# Designing a minibinder against a phosphotransferase IIA component

The target is the lichenan-specific phosphotransferase enzyme IIA component from Bacillota, part of a bacterial sugar uptake system. Its site is a largely helical surface where a hydrophobic patch lies among charged and polar side chains.

Target sequence: MEILSMEQIVMELVVNGGNARSKAMAAIKAAKGGDFELAKEKIKEANEALNKAHDFQTSLIQKEAAGESLEISLLMVHAQDHLMNAMTVRDLAKEMVSMYEEFRK

Starting binder, 87 residues: SNEDEDRFALEQFAGSVKFVVMLLVAHRRKHPGVSAEEVVKEYKKQAKKVAKDFKLEDNEDAKALIAEGERRLKELLAELDIEMAAQ

Predicted complex (target, then binder):
């Protein structure tokens, strides 16, 4: 059996979103410990994961535009929620890293 | 530290494995011609790929989560097979 391309894309949204969120949390922890070089590296990694997730999301839009019938399911909604939450955590992590750096001045 | 990074990654990895299990059960329900054996084979492929994406392929806790996910998947597929046979 092979997973259908839409199911594979949805899975990649969850995986890349989770990866981004874990890297964003690691960035906060590094900054809290004063390692701002590591913190910035982790933000970069989080951004890379979010870019991959965005590419998969774009693939879904392209499939719908090409006339494929896309069925919205709770699993798909969960994947999108997960991705949006990861983006928010990444954005907040950037602010927190900056704030920790300012406090050490 | 690598310890903190692994902890954060394992939290998200565990959620991703559970999601893969549920996605594959849903797939089998929609496509009853796909055997449970084929679904388990696909789970192993996807779980390995997810572990690689999280850089956890050598992590013993991640291996344990994959094994538990396989066990749970087989349980759910067996329950689904009973449900479908009763209809």
């Amino acid at each position: 059996m092979e997973i259908l391309s839409m199911e594979q894309i949805v899975m990649e949204l969850v995986v890349n979103g989770g990866n981004a969120r874990s890297k964003a949390m690691a960035a906060i922890k590094a900054a809290k410990g004063g390692d701002f070089e590591l913190a910035k590296e982790k933000i970069k990694e989080a951004n890379e994961a979010l870019n991959k997730a965005h590419d998969f999301q774009t693939s879904l839009i392209q499939k719908e535009a090409a006339g494929e019938s896309l069925e919205i399911s709770l699993l798909m909604v969960h994947a999108q929620d997960h991705l949006m939450n990861a983006m928010t955590v990444r954005d907040l992590a950037k602010e927190m890293v900056s704030m920790y750096e300012e406090f050490r001045k | 530290s690598n310890e903190d990074e692994d902890r954060f990654a394992l939290e998200q990895f565990a959620g991703s494995v559970k999601f893969v299990v549920m996605l594959l059960v849903a797939h089998r329900r929609k496509h009853p011609g796909v055997s449970a054996e084929e679904v388990v084979k696909e789970y192993k492929k996807q779980a390995k790929k997810v572990a690689k994406d999280f850089k956890l392929e050598d992590n013993e806790d991640a291996k344990a989560l994959i094994a538990e996910g396989e066990r749970r998947l087989k349980e759910l597929l067996a329950e689904l097979d009973i449900e479908m046979a009763a209809q």

The binder approaches mainly through its first two helices. All structures and outcomes here are computed, with each change judged by how its modelled interface scores rather than by experiment. Each round alters the running best, and its replacements carry forward only if the variant outperforms that design.

1. What does Gln12Asp do in the binder's first helix? It underperforms the starting design in silico. Gln12 rests against target Gly18, Arg21 and Ser22, whereas the variant cannot be placed reliably. Aspartate may be too short to fill that space.

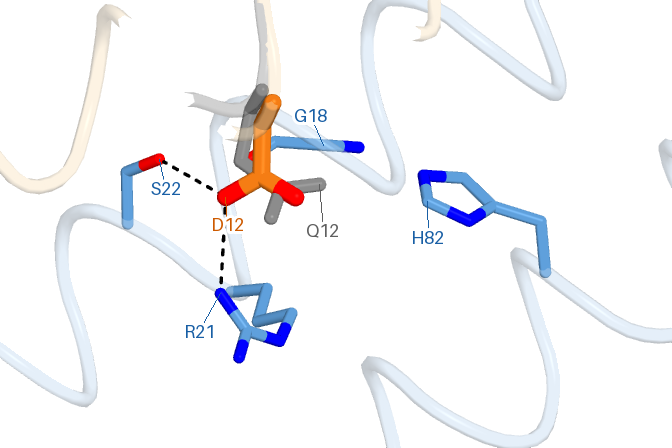
Gln12Asp, with the old side chain gray, the new one orange, and target Gly18, Arg21, Ser22 and His82 blue. In every panel, a dashed line is a polar contact in that particular model; the description keeps to bonds found in a majority of the models.

2. How does His31Asn/Ala36Asn, in a binder loop and the second helix, fare? It scores about level with the running best. His31 only grazes target Leu4, and neither Ala36 nor the new asparagines keep a steady target contact. Binder Asp53 loses its backbone hydrogen bond to target Asn19 without evident cost.

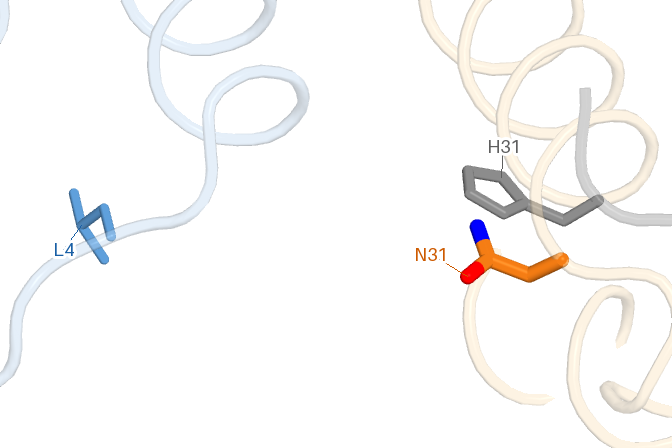
His31Asn beside target Leu4.

3. What follows from Phe54Leu in the second helix? The variant scores far below the running best. Phe54 lies against target Gly18 and Asn19, and with leucine the binding arrangement is uncertain. Glycine leaves the helix surface exposed, which probably suits a flat ring better than a branched chain.

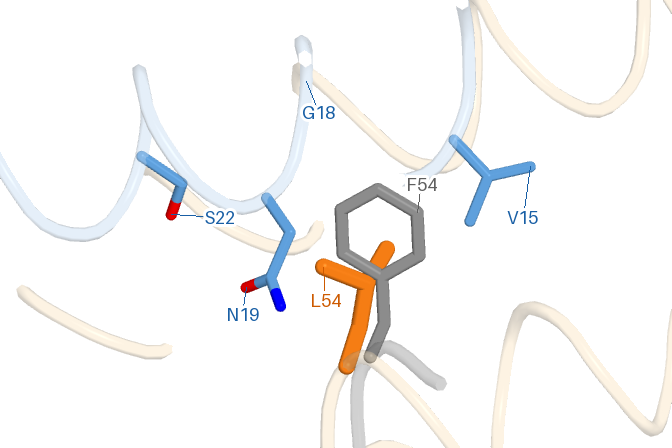
Phe54Leu with target Val15, Gly18, Asn19 and Ser22.

4. What about Phe8Tyr/Glu42Asn, in the first and second helices? The score hardly moves. Tyr8 keeps the ring's contacts with target Ser22, Met25 and Ala26 and adds Lys29. Asn42 only brushes target Met1 and Ile3, where Glu42 was packed, and binder His27 stops packing against target Glu7. Gains and losses may cancel.

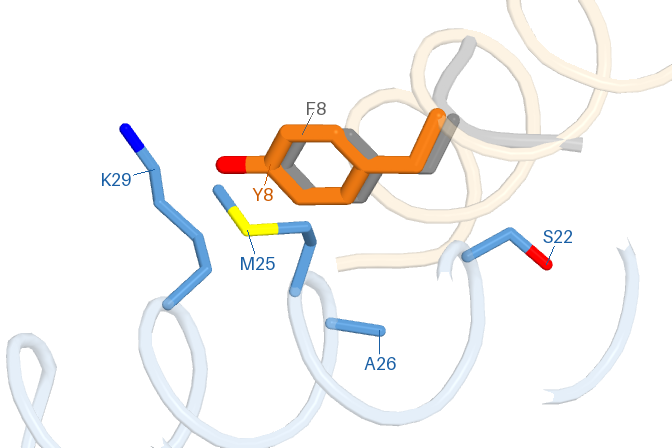
Phe8Tyr with target Ser22, Met25, Ala26 and Lys29.

5. How does the second helix take Asp53Tyr? This design underperforms the running best in silico. Asp53 touches target Val15 and makes a backbone hydrogen bond to target Asn19, though it sits near the like-charged target Glu12. Tyrosine removes that charge but yields no dependable placement, perhaps because of its bulk.

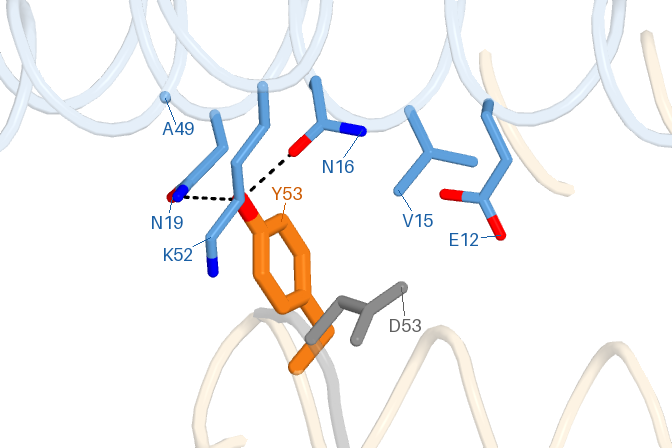
Asp53Tyr near target Glu12, Val15, Asn16 and Asn19.

6. Where does Gln12His land? It scores far below the running best. Glutamine's fit against target Gly18, Arg21 and Ser22 gives way to an unreliable model. A rigid ring plausibly fits this spot less well than a slender, flexible chain.

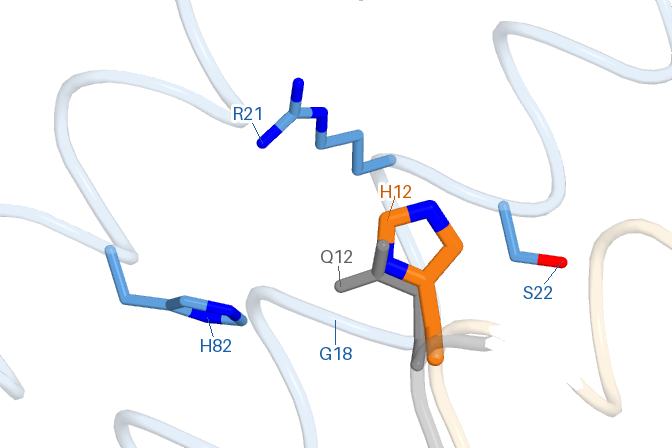
Gln12His facing target Gly18, Arg21, Ser22 and His82.

7. What is the effect of Glu42Phe? The variant roughly ties with the running best. Phenylalanine retains the contacts with target Met1 and Ile3 and reaches Met11, while binder Glu5 gains packing against target Lys42 and binder Asp53 leaves target Val15. Extra hydrophobic surface here appears to bring no net benefit.

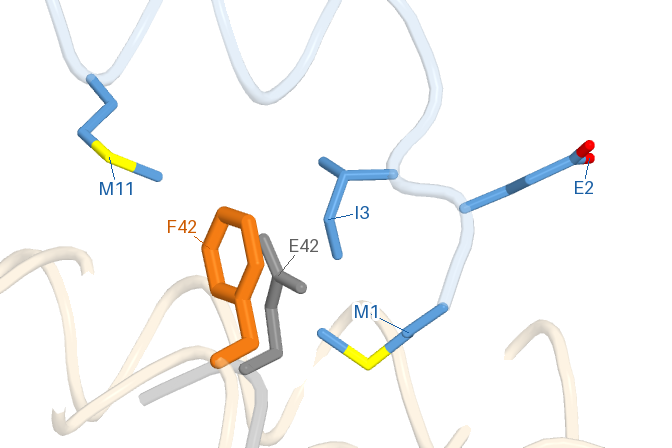
Glu42Phe with target Met1, Glu2, Ile3 and Met11.

8. What happens with Glu5Arg in the first helix? It scores below the running best. Glu5 forms salt bridges with target Lys23 and Lys42, despite the nearby target Glu45. The arginine variant has no trustworthy placement, but putting a positive charge beside those lysines is a likely cause.

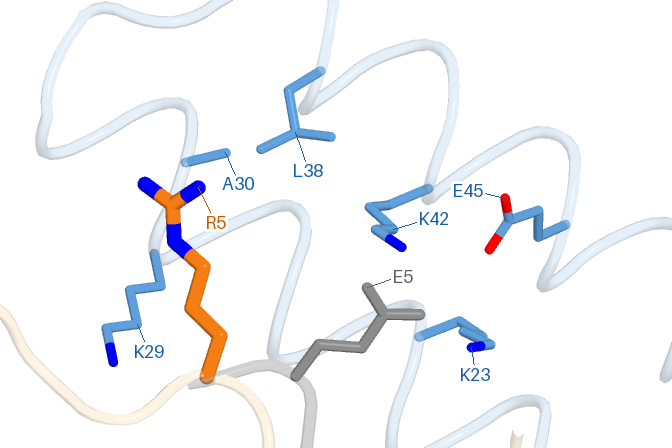
Glu5Arg near target Lys23, Lys42 and Glu45.

9. How does Gln12Glu compare? It outperforms the starting design in silico and becomes the running best. Glutamate preserves the packing against target Gly18, Arg21 and Ser22 and adds a salt bridge to Arg21. It apparently combines glutamine's reach with a complementary charge, where aspartate offers the charge alone.

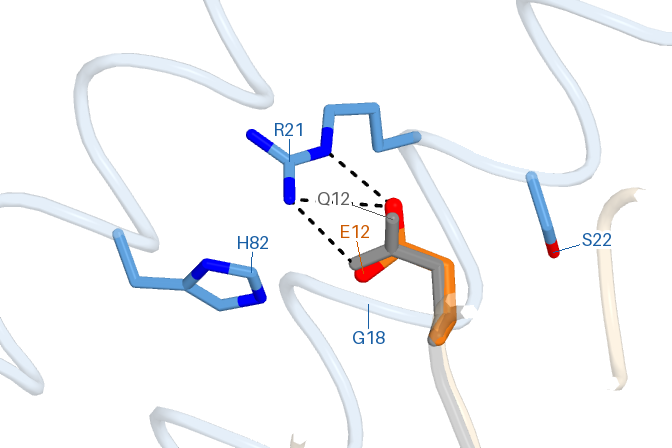
Gln12Glu facing target Gly18, Arg21, Ser22 and His82.

10. What comes of Glu5Asp/Glu12Asp? The pair scores far below the running best. The glutamates bridge to target Lys23, Lys42 and Arg21, while the variant's position is uncertain. Both charges are preserved, so lost reach is the likely problem, although this round cannot apportion it between the replacements.

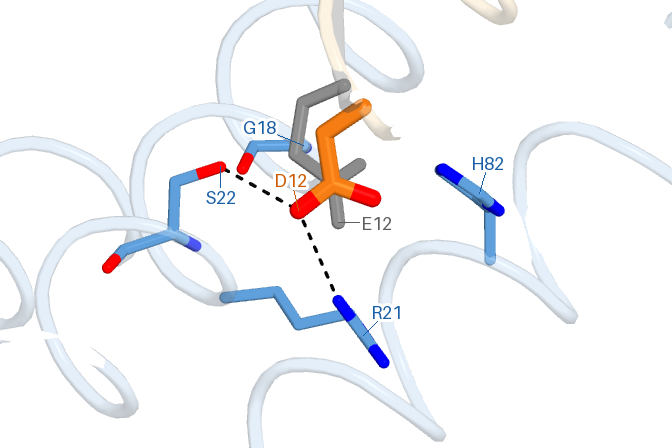
Glu12Asp with target Gly18, Arg21, Ser22 and His82.

11. What does Asp53Tyr do now that the binder carries Glu12? It again underperforms in silico. Like aspartate, tyrosine touches target Val15, and it also packs against and hydrogen bonds to target Asn16 and Asn19. Binder Lys49 loses its salt bridge to target Glu12. Accommodating the ring may cost more than its contacts return.

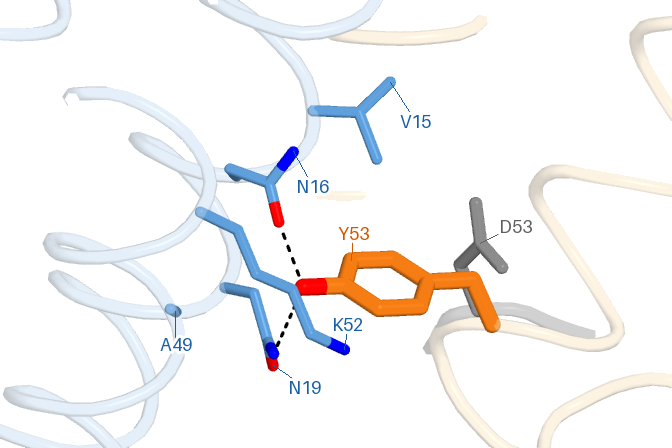
Asp53Tyr beside target Val15, Asn16 and Asn19.

12. How does Phe8Tyr fare alone? It scores on a par with the running best. Either ring covers target Ser22, Met25 and Ala26. This time phenylalanine reaches target Lys29 and tyrosine does not, the reverse of round 4, suggesting that this contact is incidental.

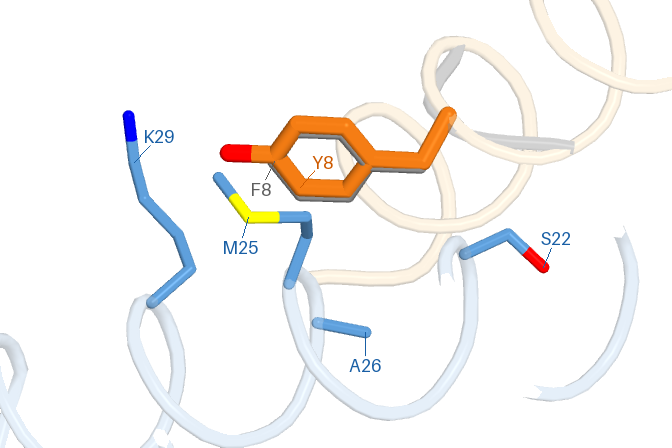
Phe8Tyr alongside target Ser22, Met25, Ala26 and Lys29.

13. What about Asp4Gln/Leu23Tyr, both in the first helix? The design underperforms heavily in silico. Position 4 still touches target Lys29. Tyr23 adds target Val10 and Leu75 to leucine's contacts with Glu7 and Met11, while target Met11 gains binder Phe19 as a neighbour and loses binder Val20. The ring may disturb this cluster, but neither replacement is tested alone.

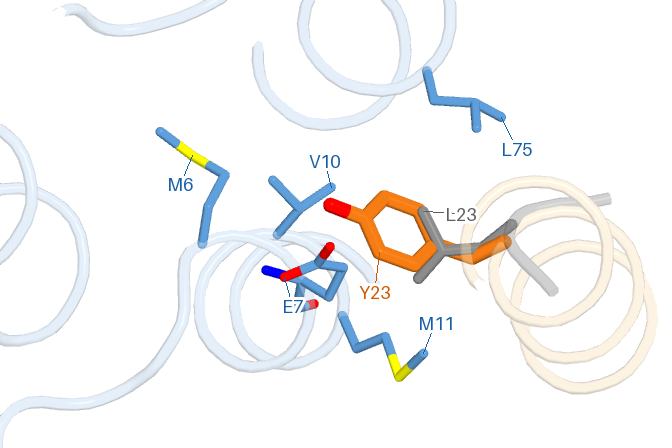
Leu23Tyr among target Glu7, Val10, Met11 and Leu75.

14. Where does Glu12Phe leave the binder? Its score falls far below the running best. Phenylalanine cannot reproduce glutamate's salt bridge to target Arg21, and no reliable arrangement emerges. As with histidine, a ring seems ill suited to the space beside target Gly18 and Ser22.

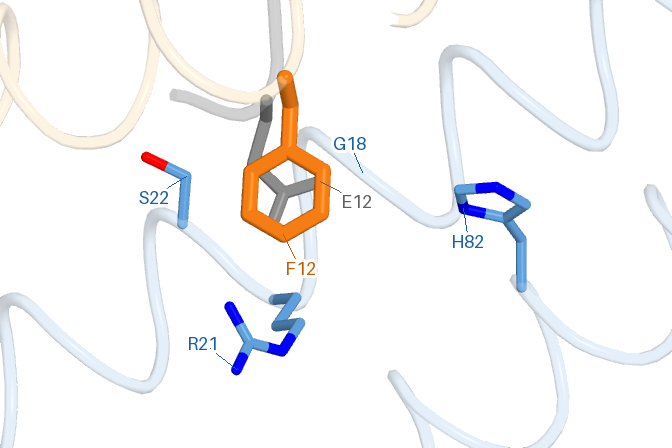
Glu12Phe facing target Gly18, Arg21, Ser22 and His82.

15. What results from Met22Ala/Asp53Ser, spanning the first and second helices? The pair scores above the running best, and both replacements carry forward. Binder position 22 only skims target Leu75 before and after. Ser53 hydrogen bonds to target Asn19, giving up the Val15 contact and removing a negative charge near target Glu12. That relief may explain the gain despite the loss of binder Lys49's salt bridge, but alanine could also contribute.

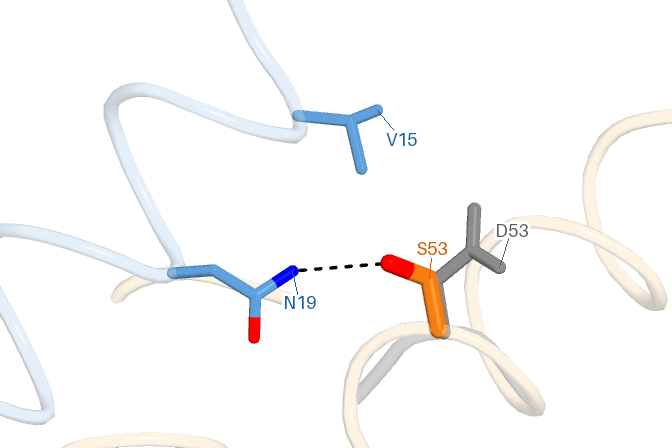
Asp53Ser beside target Val15 and Asn19.

16. How does Phe54Leu behave next to Ser53? Once more it scores far below the running best. Leucine keeps the contact with target Asn19 but loses Gly18, supporting the idea that the ring covers this glycine. New hydrogen bonds, a backbone one between binder Ala9 and target Ser22 and another between binder Glu12 and target His82, do not compensate.

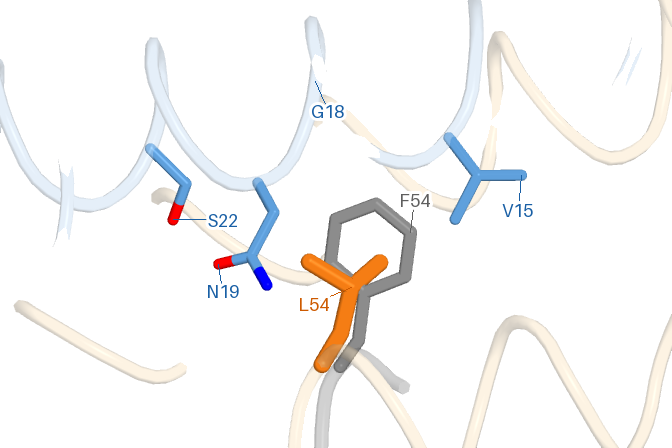
Phe54Leu near target Val15, Gly18, Asn19 and Ser22.

17. What does Val20Leu do in the first helix? It outperforms the running best in silico and is kept. Both side chains rest on target Met11, so the contacts alone do not explain the gain. The longer leucine may fit more snugly against the methionine.

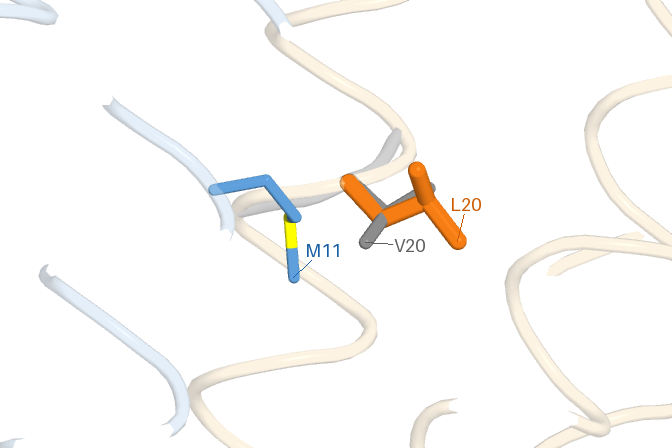
Val20Leu beside target Met11.

The best design overall carries Gln12Glu/Val20Leu/Met22Ala/Asp53Ser. It scores far above the start, and its interface is predicted with confidence.

Final sequence: SNEDEDRFALEEFAGSVKFLVALLVAHRRKHPGVSAEEVVKEYKKQAKKVAKSFKLEDNEDAKALIAEGERRLKELLAELDIEMAAQ

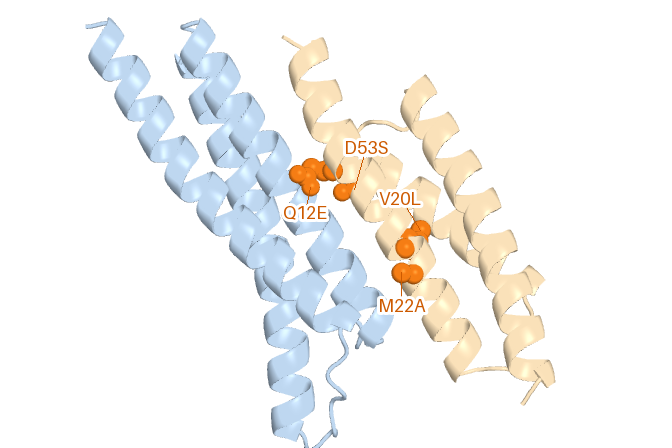
The final complex, with the target pale blue, the binder pale orange, and side chains that differ from the start as orange spheres.

The predictions favor long acidic side chains facing this target's basic residues: binder Glu12 for target Arg21, and binder Glu5 for target Lys23 and Lys42. They also favor binder Phe54 over target Gly18 and Asn19, and binder Leu20 against target Met11. Either phenylalanine or tyrosine serves at binder position 8. A small, neutral hydrogen bonding residue appears to suit position 53, although serine is tested only together with Ala22.

Binder Phe19 and Leu23 cover the modelled hydrophobic patch around target Val10, Met11 and Val14, while binder His27 and Lys30 pair with target Glu7 and Glu71, respectively. Their individual contributions remain untested.

The predictions disfavor aspartate or rings at binder position 12, arginine at 5, tyrosine at 53, leucine at 54, and the combination Asp4Gln/Leu23Tyr. Across these variants, they reward matching length, shape and charge more consistently than adding contacts.